# Design review: a helical minibinder on a DUF2283 domain protein

The target is a DUF2283 domain-containing protein from Methanomassiliicoccales. The binder is a 90-residue helical minibinder. All structures and outcomes here are computed: each result is a predicted change in binding, and nothing has been measured.

Target sequence: MDIVEGIVKKRLEALRSRGDGSSYEDDHMETECGTRGLIRITDRQGEVVGLEFIEPEDLWFDPDAVEEYAETLEDGISVTVIVPDEERLRAEATLREEVGREVKVLSYSEIGKLS

Starting binder sequence: NIWMLGGEARRQAILRILRAENLRTGNRAKHAKLRLDIHTDAYQRAVASGKSSDAELASLLQNVIDARAKFLRERRVHQAVAAEVKRVAN

## The site

The target offers a mixed surface. Strand residues Asp27 to Thr31, Leu38, Arg40, Leu51 and Phe53 lie beside a helix rich in acid: Asp64, Glu67, Glu68, Glu71 and Asp75. Loop residues Gly46, Glu47, Val48 and Ile77 complete it.

The binder answers mostly with helix 1. In the starting model, its Arg24, Arg28, Lys30, Arg35 and Arg45 pair with target acids, while Leu34 and Ile38 cover the less polar spots. Helix 2 adds Lys70, which pairs with Glu67 and Glu71.

Each step below changes the best design so far. A change is kept only if it is predicted to bind better; otherwise the next step returns to the design before it.

## The Asp75 end and the nearby strand

The first step is p.His39Tyr, on helix 1. Scoring against the target places it below the best design so far, a plain predicted loss, and His39 stays. Histidine hydrogen-bonds to target Asp75 and packs against it, and the modelled tyrosine does both as well. Binder Leu23 even gains a contact with target Glu30. The contacts do not explain the loss.

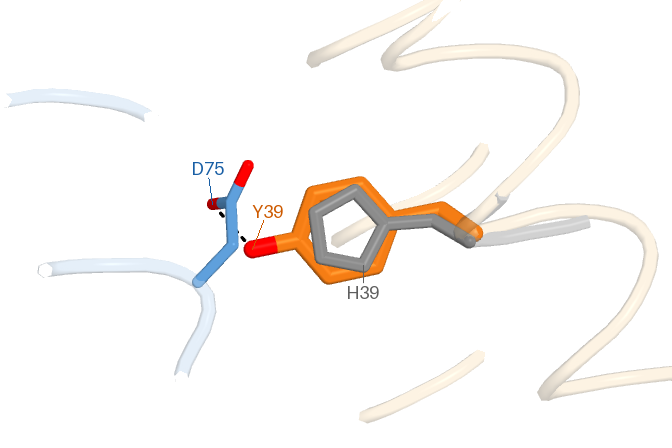
Close-up of p.His39Tyr beside target Asp75, with the old side chain gray, the new one orange and the target's residues blue. The close-ups each come from a single predicted structure, whose polar contacts are dashed; the text follows the consensus of the predictions, so the two can differ.

The next step pairs p.Gln44Gly on helix 1 with p.Arg76Ala on helix 2. The predicted effect on binding is favorable, and both substitutions are kept. Neither old side chain has a steady target contact, and neither new residue makes one. The one listed loss is elsewhere, where binder Ala20 leaves target Glu32. The contacts give no reason for the gain, and the pair cannot be split.

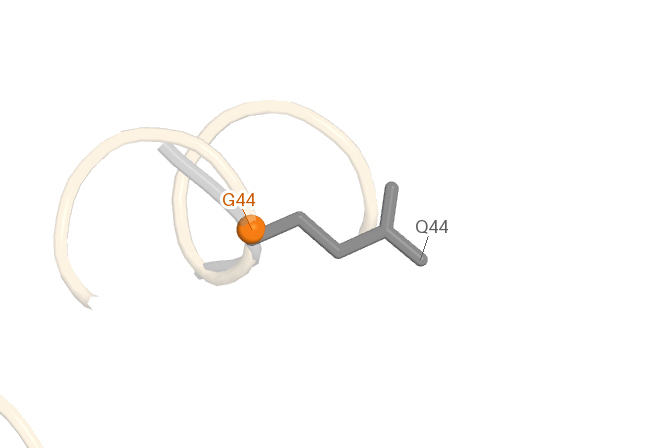
Close-up of p.Gln44Gly, with no target residue near enough to be drawn.

Now p.Leu34Tyr is combined with p.His39Tyr. The binding call is strongly weakened relative to the best design so far, so both are dropped. Leu34 had rested on target Arg40 and Leu51, and His39 on Asp75. The model no longer places the variant reliably, so its new contacts cannot be read. Tyrosine at 39 was already predicted to be unfavorable alone, but how much each change contributes here is unknown.

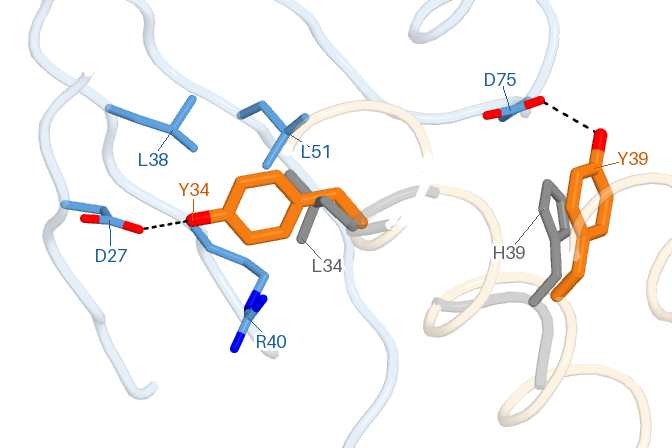
Close-up of p.Leu34Tyr and p.His39Tyr, with target Asp27, Leu38, Arg40, Leu51 and Asp75.

## The acidic helix and the Gly46–Glu47 loop

The step p.Arg28Phe is probably a much worse binder, and Arg28 is retained. This arginine forms salt bridges with target Asp64 and Glu67. Phenylalanine has no charge to offer these acids, which likely accounts for the loss, although the variant has no dependable modelled pose.

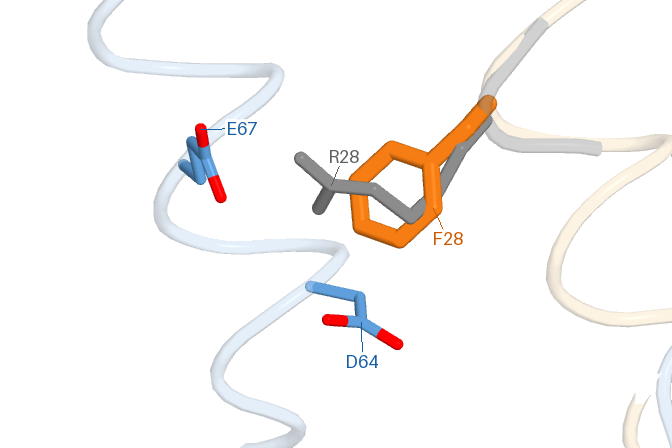
Close-up of p.Arg28Phe, with target Asp64 and Glu67.

The following step joins p.Arg35Met and p.Arg45Ala. Scoring places the pair far below the best design so far, and it is rejected. Arg35 had paired with target Asp75 and packed on Glu71; methionine only packs on Asp75. Arg45 had held Glu47 and the backbone of Gly46, while alanine has no steady contact. Binder Arg28 shifts its pairing from Asp64 towards Glu68 and Glu71. Losing two positive charges near acids probably hurts, but the shares are unresolved.

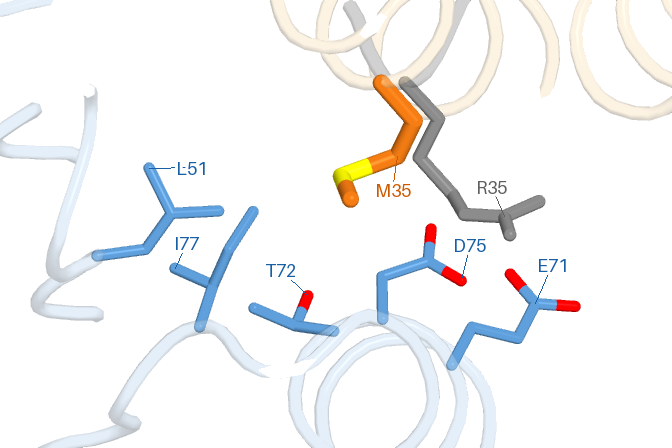
Close-up of p.Arg35Met, with target Leu51, Glu71, Thr72, Asp75 and Ile77.

Next come p.Asn27Asp and p.Arg45Pro together. Their predicted effect on binding is strongly detrimental, and neither is kept. Asn27 had hydrogen-bonded to the backbone of target Glu30. Aspartate instead packs on Met29 and pairs with target Arg36, but also sits near Glu68, a like charge. Proline at 45 gives up every contact Arg45 made with the loop. Either change could plausibly contribute.

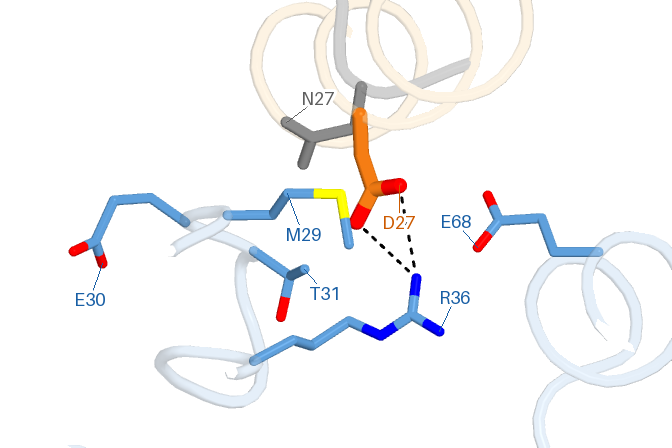
Close-up of p.Asn27Asp, with target Met29, Glu30, Thr31, Arg36 and Glu68.

The step p.Arg35Glu with p.Ile38Ala gets a binding call of greatly weakened relative to the best design so far. Both original residues return. Glutamate puts a negative charge where Arg35 had met Glu71 and Asp75, and alanine shrinks the apolar side chain that covered target Val48 and Ile77. Both changes look unsuited to their surroundings, but the variant's own pose is too uncertain to show what happens.

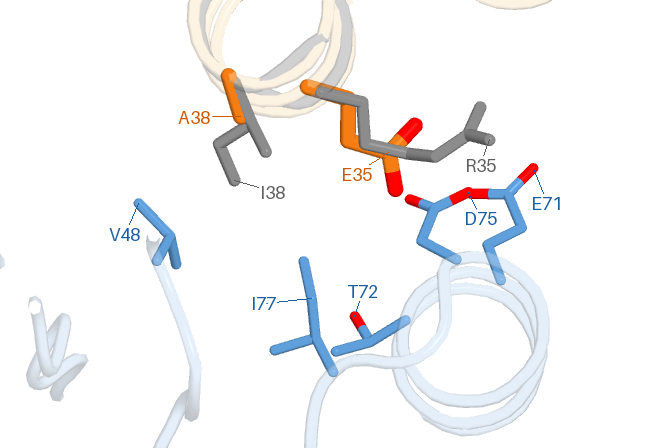
Close-up of p.Arg35Glu and p.Ile38Ala, laid onto the earlier design's pose, with target Val48, Glu71, Thr72, Asp75 and Ile77.

Then p.Arg24Thr is tried with p.His31Arg. The pair is probably a much worse binder, and the design reverts. Arg24 had formed a salt bridge with target Asp64, which threonine cannot replace. His31 had packed on Glu68, where an arginine might seem welcome. With no trustworthy pose and two changes at once, the result cannot be assigned to either.

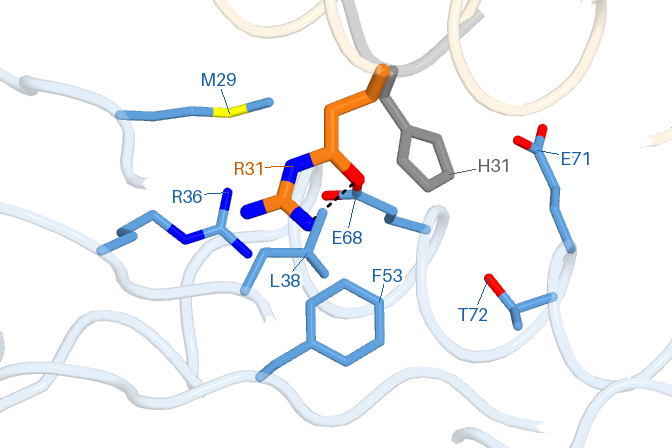
Close-up of p.His31Arg, with target Met29, Arg36, Leu38, Phe53, Glu68, Glu71 and Thr72.

## Where the helix meets the strands

The step p.His31Thr stands alone. Scoring places it far below the best design so far, and His31 is restored. Threonine still packs on target Glu68 and adds a hydrogen bond to it, yet binder Leu34 loses its contact with Leu51. The likely problem is size: threonine fills less of this space than histidine.

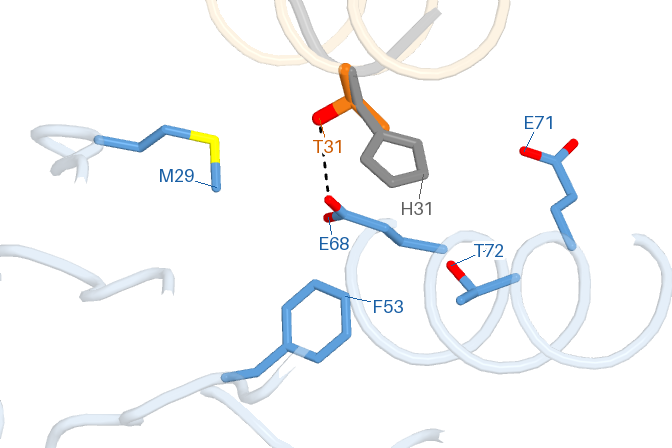
Close-up of p.His31Thr, with target Met29, Phe53, Glu68, Glu71 and Thr72.

At the neighboring position, p.Leu34Ile has a strongly detrimental predicted effect on binding and is not adopted. Leucine packs on target Arg40 and Leu51; isoleucine manages only slight contact with Leu38 and Arg40. Binder His31 gains a hydrogen bond to Thr72. The two side chains are equally apolar, so the difference in shape is the probable cause.

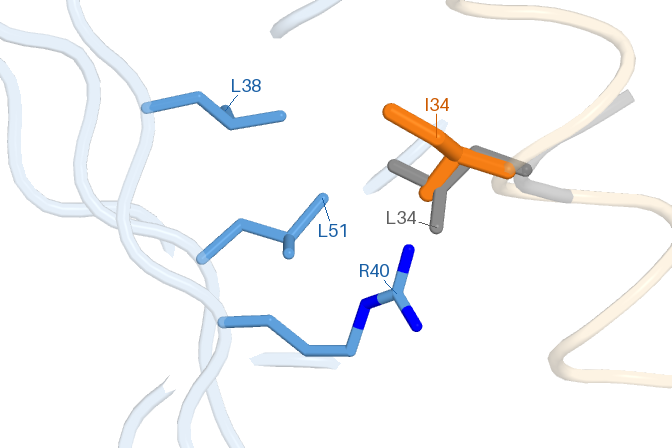
Close-up of p.Leu34Ile, with target Leu38, Arg40 and Leu51.

## The loop and the acidic helix revisited

With p.Arg45Lys, the binding call is again much weakened relative to the best design so far, and Arg45 remains. Lysine keeps the salt bridge with target Glu47 and the hydrogen bond to the backbone of Gly46. It loses the packing on both residues, suggesting that charge alone is not enough here. Elsewhere, binder Lys30 also stops packing on Met29, and binder Asp41 comes near Glu47, a like charge.

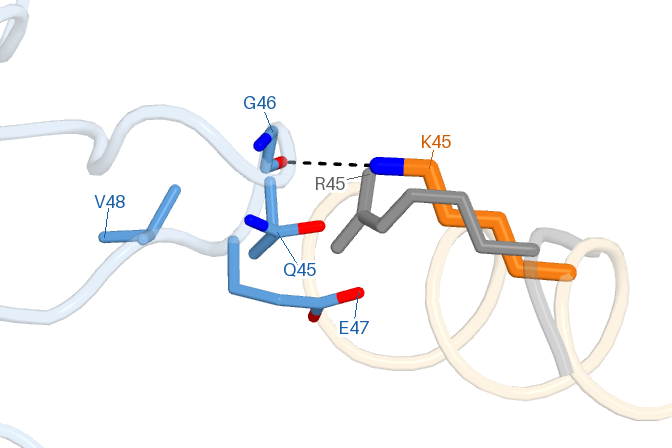
Close-up of p.Arg45Lys, with target Gln45, Gly46, Glu47 and Val48.

The step p.Arg35Lys is probably a worse binder, by a plain rather than a large margin, and it is declined. Lysine keeps the salt bridge with target Asp75 and hydrogen-bonds to the backbone of Glu71, but no longer packs on Glu71. Arginine's larger charged group may simply cover more of this surface.

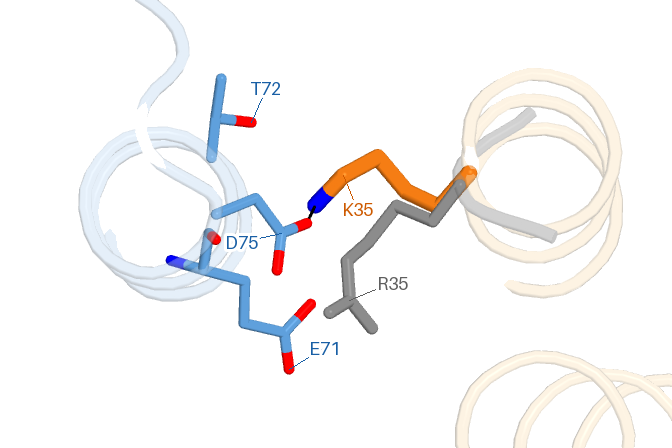
Close-up of p.Arg35Lys, with target Glu71, Thr72 and Asp75.

Position 28 returns with p.Arg28Glu. Scoring places it far below the best design so far, and the arginine stays. Here a negative charge replaces the positive one that had paired with target Asp64 and Glu67. Repulsion is the likely reason, though no reliable pose confirms it.

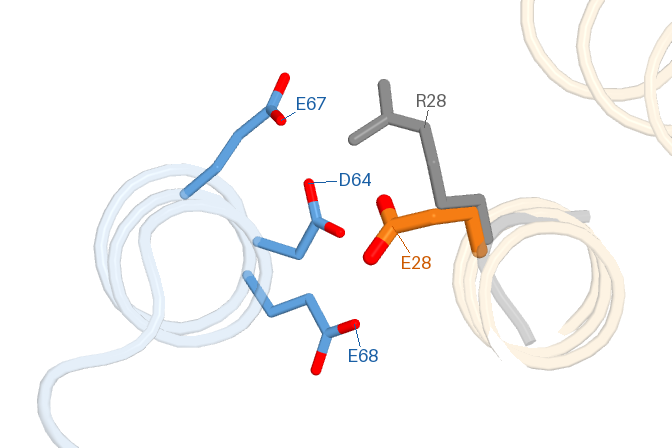
Close-up of p.Arg28Glu, with target Asp64, Glu67 and Glu68.

## From the Asp27 strand to Val48 and Ile77

The next step makes p.Lys30Leu and p.Lys70Arg together. The predicted effect on binding is strongly detrimental, and both lysines are restored. Leucine keeps the packing on target Met29 but loses the salt bridge with Asp27 and the hydrogen bond to the backbone of His28. Arginine at 70 still pairs with Glu67 and Glu71. The lost charge at 30 is the more visible change, though the pair is not separated.

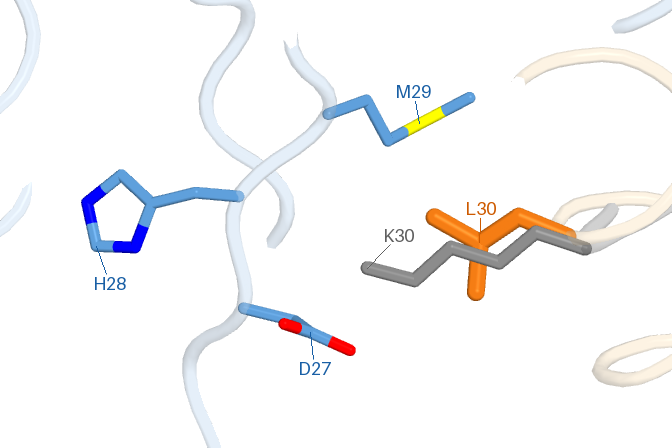
Close-up of p.Lys30Leu, with target Asp27, His28 and Met29.

For p.Ile38Met, the binding call is heavily weakened relative to the best design so far, and Ile38 is kept. Methionine still packs on target Val48 and Ile77. Several contacts even appear elsewhere, including a hydrogen bond from binder His31 to Glu71, while Lys30 loses its packing on Met29. Nothing in this picture clearly accounts for so large a drop.

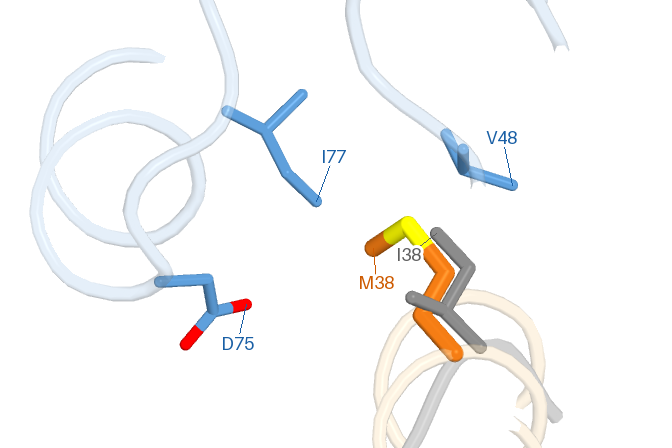
Close-up of p.Ile38Met, with target Val48, Asp75 and Ile77.

## Glu68 and its surroundings

The step p.His31Lys is probably a much worse binder, and it goes no further. Lysine still packs on target Glu68 and gains a salt bridge with Glu71. The extra charge pairing evidently does not rescue the prediction, so this spot may need something other than charge.

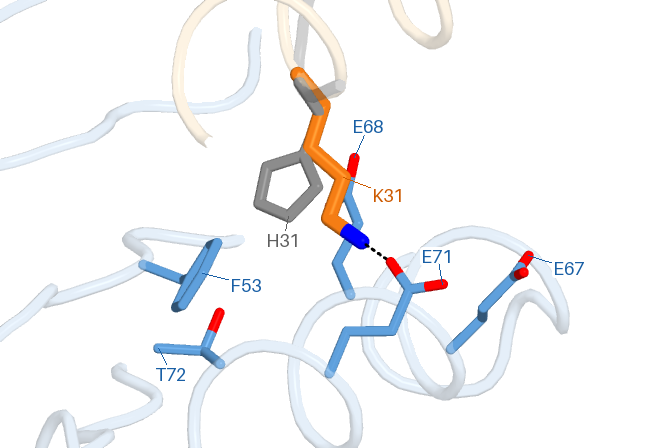
Close-up of p.His31Lys, with target Phe53, Glu67, Glu68, Glu71 and Thr72.

Then p.Lys30His joins p.Lys70Tyr. Scoring places the pair far below the best design so far, and both are discarded. Histidine hydrogen-bonds to target Asp27 and packs on Met29, but the salt bridge is gone. Tyrosine at 70 only grazes Glu67 and Glu71, which lysine had paired with. Binder Asn27 also loses its hydrogen bond to the backbone of Glu30. Weaker charge pairing fits the loss, with the shares unknown.

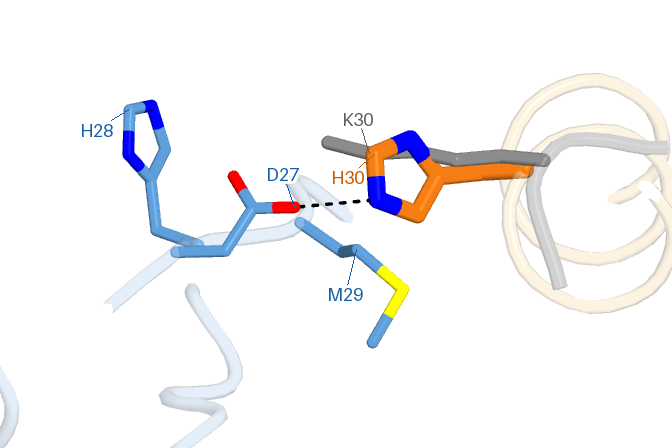
Close-up of p.Lys30His, with target Asp27, His28 and Met29.

The combination p.Arg35Glu and p.Arg45Lys has a strongly detrimental predicted effect on binding, and both arginines stay. Glutamate again brings negative charge towards target Glu71 and Asp75, and lysine replaces the arginine at Gly46 and Glu47. Lysine at 45 already scored poorly alone. The pose is too unsure to show what the glutamate adds.

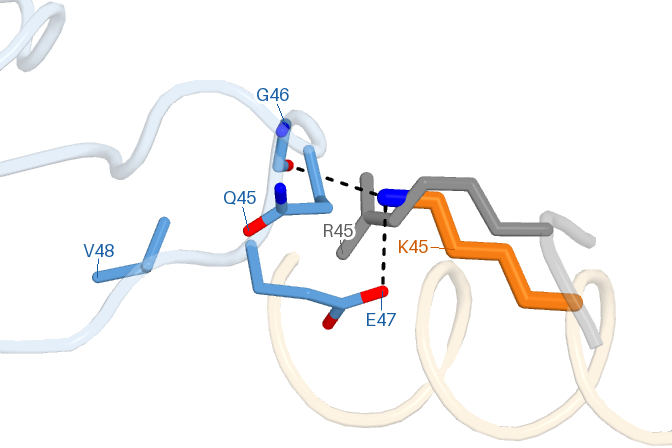
Close-up of p.Arg45Lys, from the step that also carries p.Arg35Glu, with target Gln45, Gly46, Glu47 and Val48.

The step p.His31Phe receives a binding call of improved relative to the best design so far, and phenylalanine is kept. Histidine packed on target Glu68 alone; phenylalanine reaches Leu51 and Phe53 as well. A large, apolar aromatic ring probably suits these two neighbors better than the polar or charged side chains tried here.

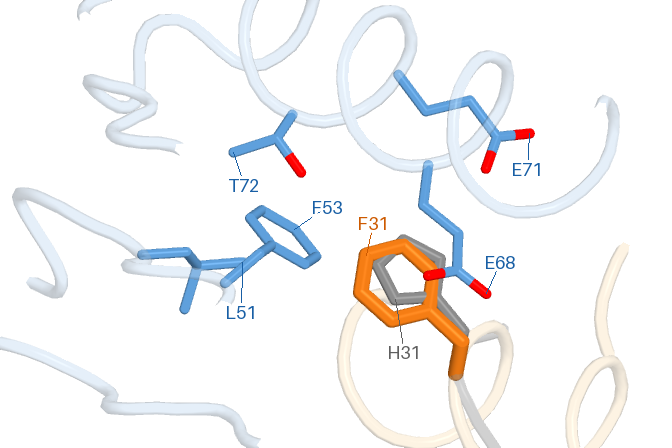
Close-up of p.His31Phe, with target Leu51, Phe53, Glu68, Glu71 and Thr72.

## The best design overall

The best design overall carries p.Gln44Gly, p.Arg76Ala and p.His31Phe, and is predicted to bind far better than the start.

Final binder sequence: NIWMLGGEARRQAILRILRAENLRTGNRAKFAKLRLDIHTDAYGRAVASGKSSDAELASLLQNVIDARAKFLRERAVHQAVAAEVKRVAN

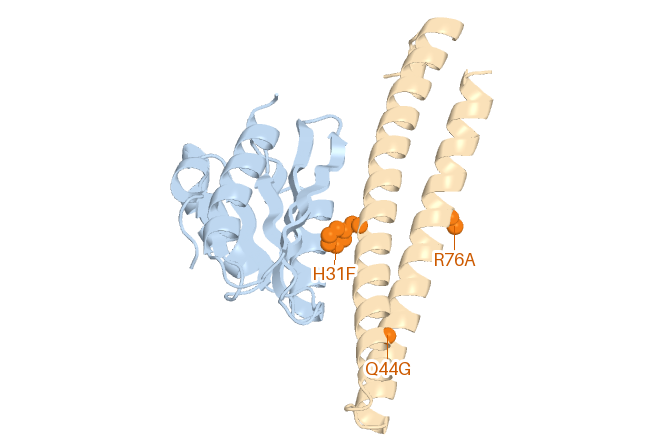
The whole final complex, with the target pale blue, the binder pale orange and the side chains that differ from the start as orange spheres.

## What this target wants from a binder

The predictions favor a helix that sets positive charge against the target's acids and a few well-fitted apolar side chains against its strands. Arg28 is the clearest charged position: both phenylalanine and glutamate there are predicted to be far worse, each on its own. At 35 and 45, arginine is favored even over lysine, so packing seems to matter along with charge. Lys30, opposite Asp27, and Lys70, opposite Glu67 and Glu71, also look worth keeping, as do Arg24 and Asn27, but those four were only changed alongside other residues.

Position 31 favors a large aromatic, apolar side chain that can reach Leu51 and Phe53. Threonine and lysine both score far worse there, even though each gains a polar contact. Leu34 and Ile38 appear sensitive to shape, since even the similar isoleucine and methionine are predicted to cost a great deal. His39 is favored over tyrosine for reasons the contacts do not show.

What to avoid is negative charge facing the acidic helix, and trusting a retained contact as proof that a substitution is harmless. The gain from positions 44 and 76, which touch nothing on the target, is a reminder that the contacts do not tell the whole story.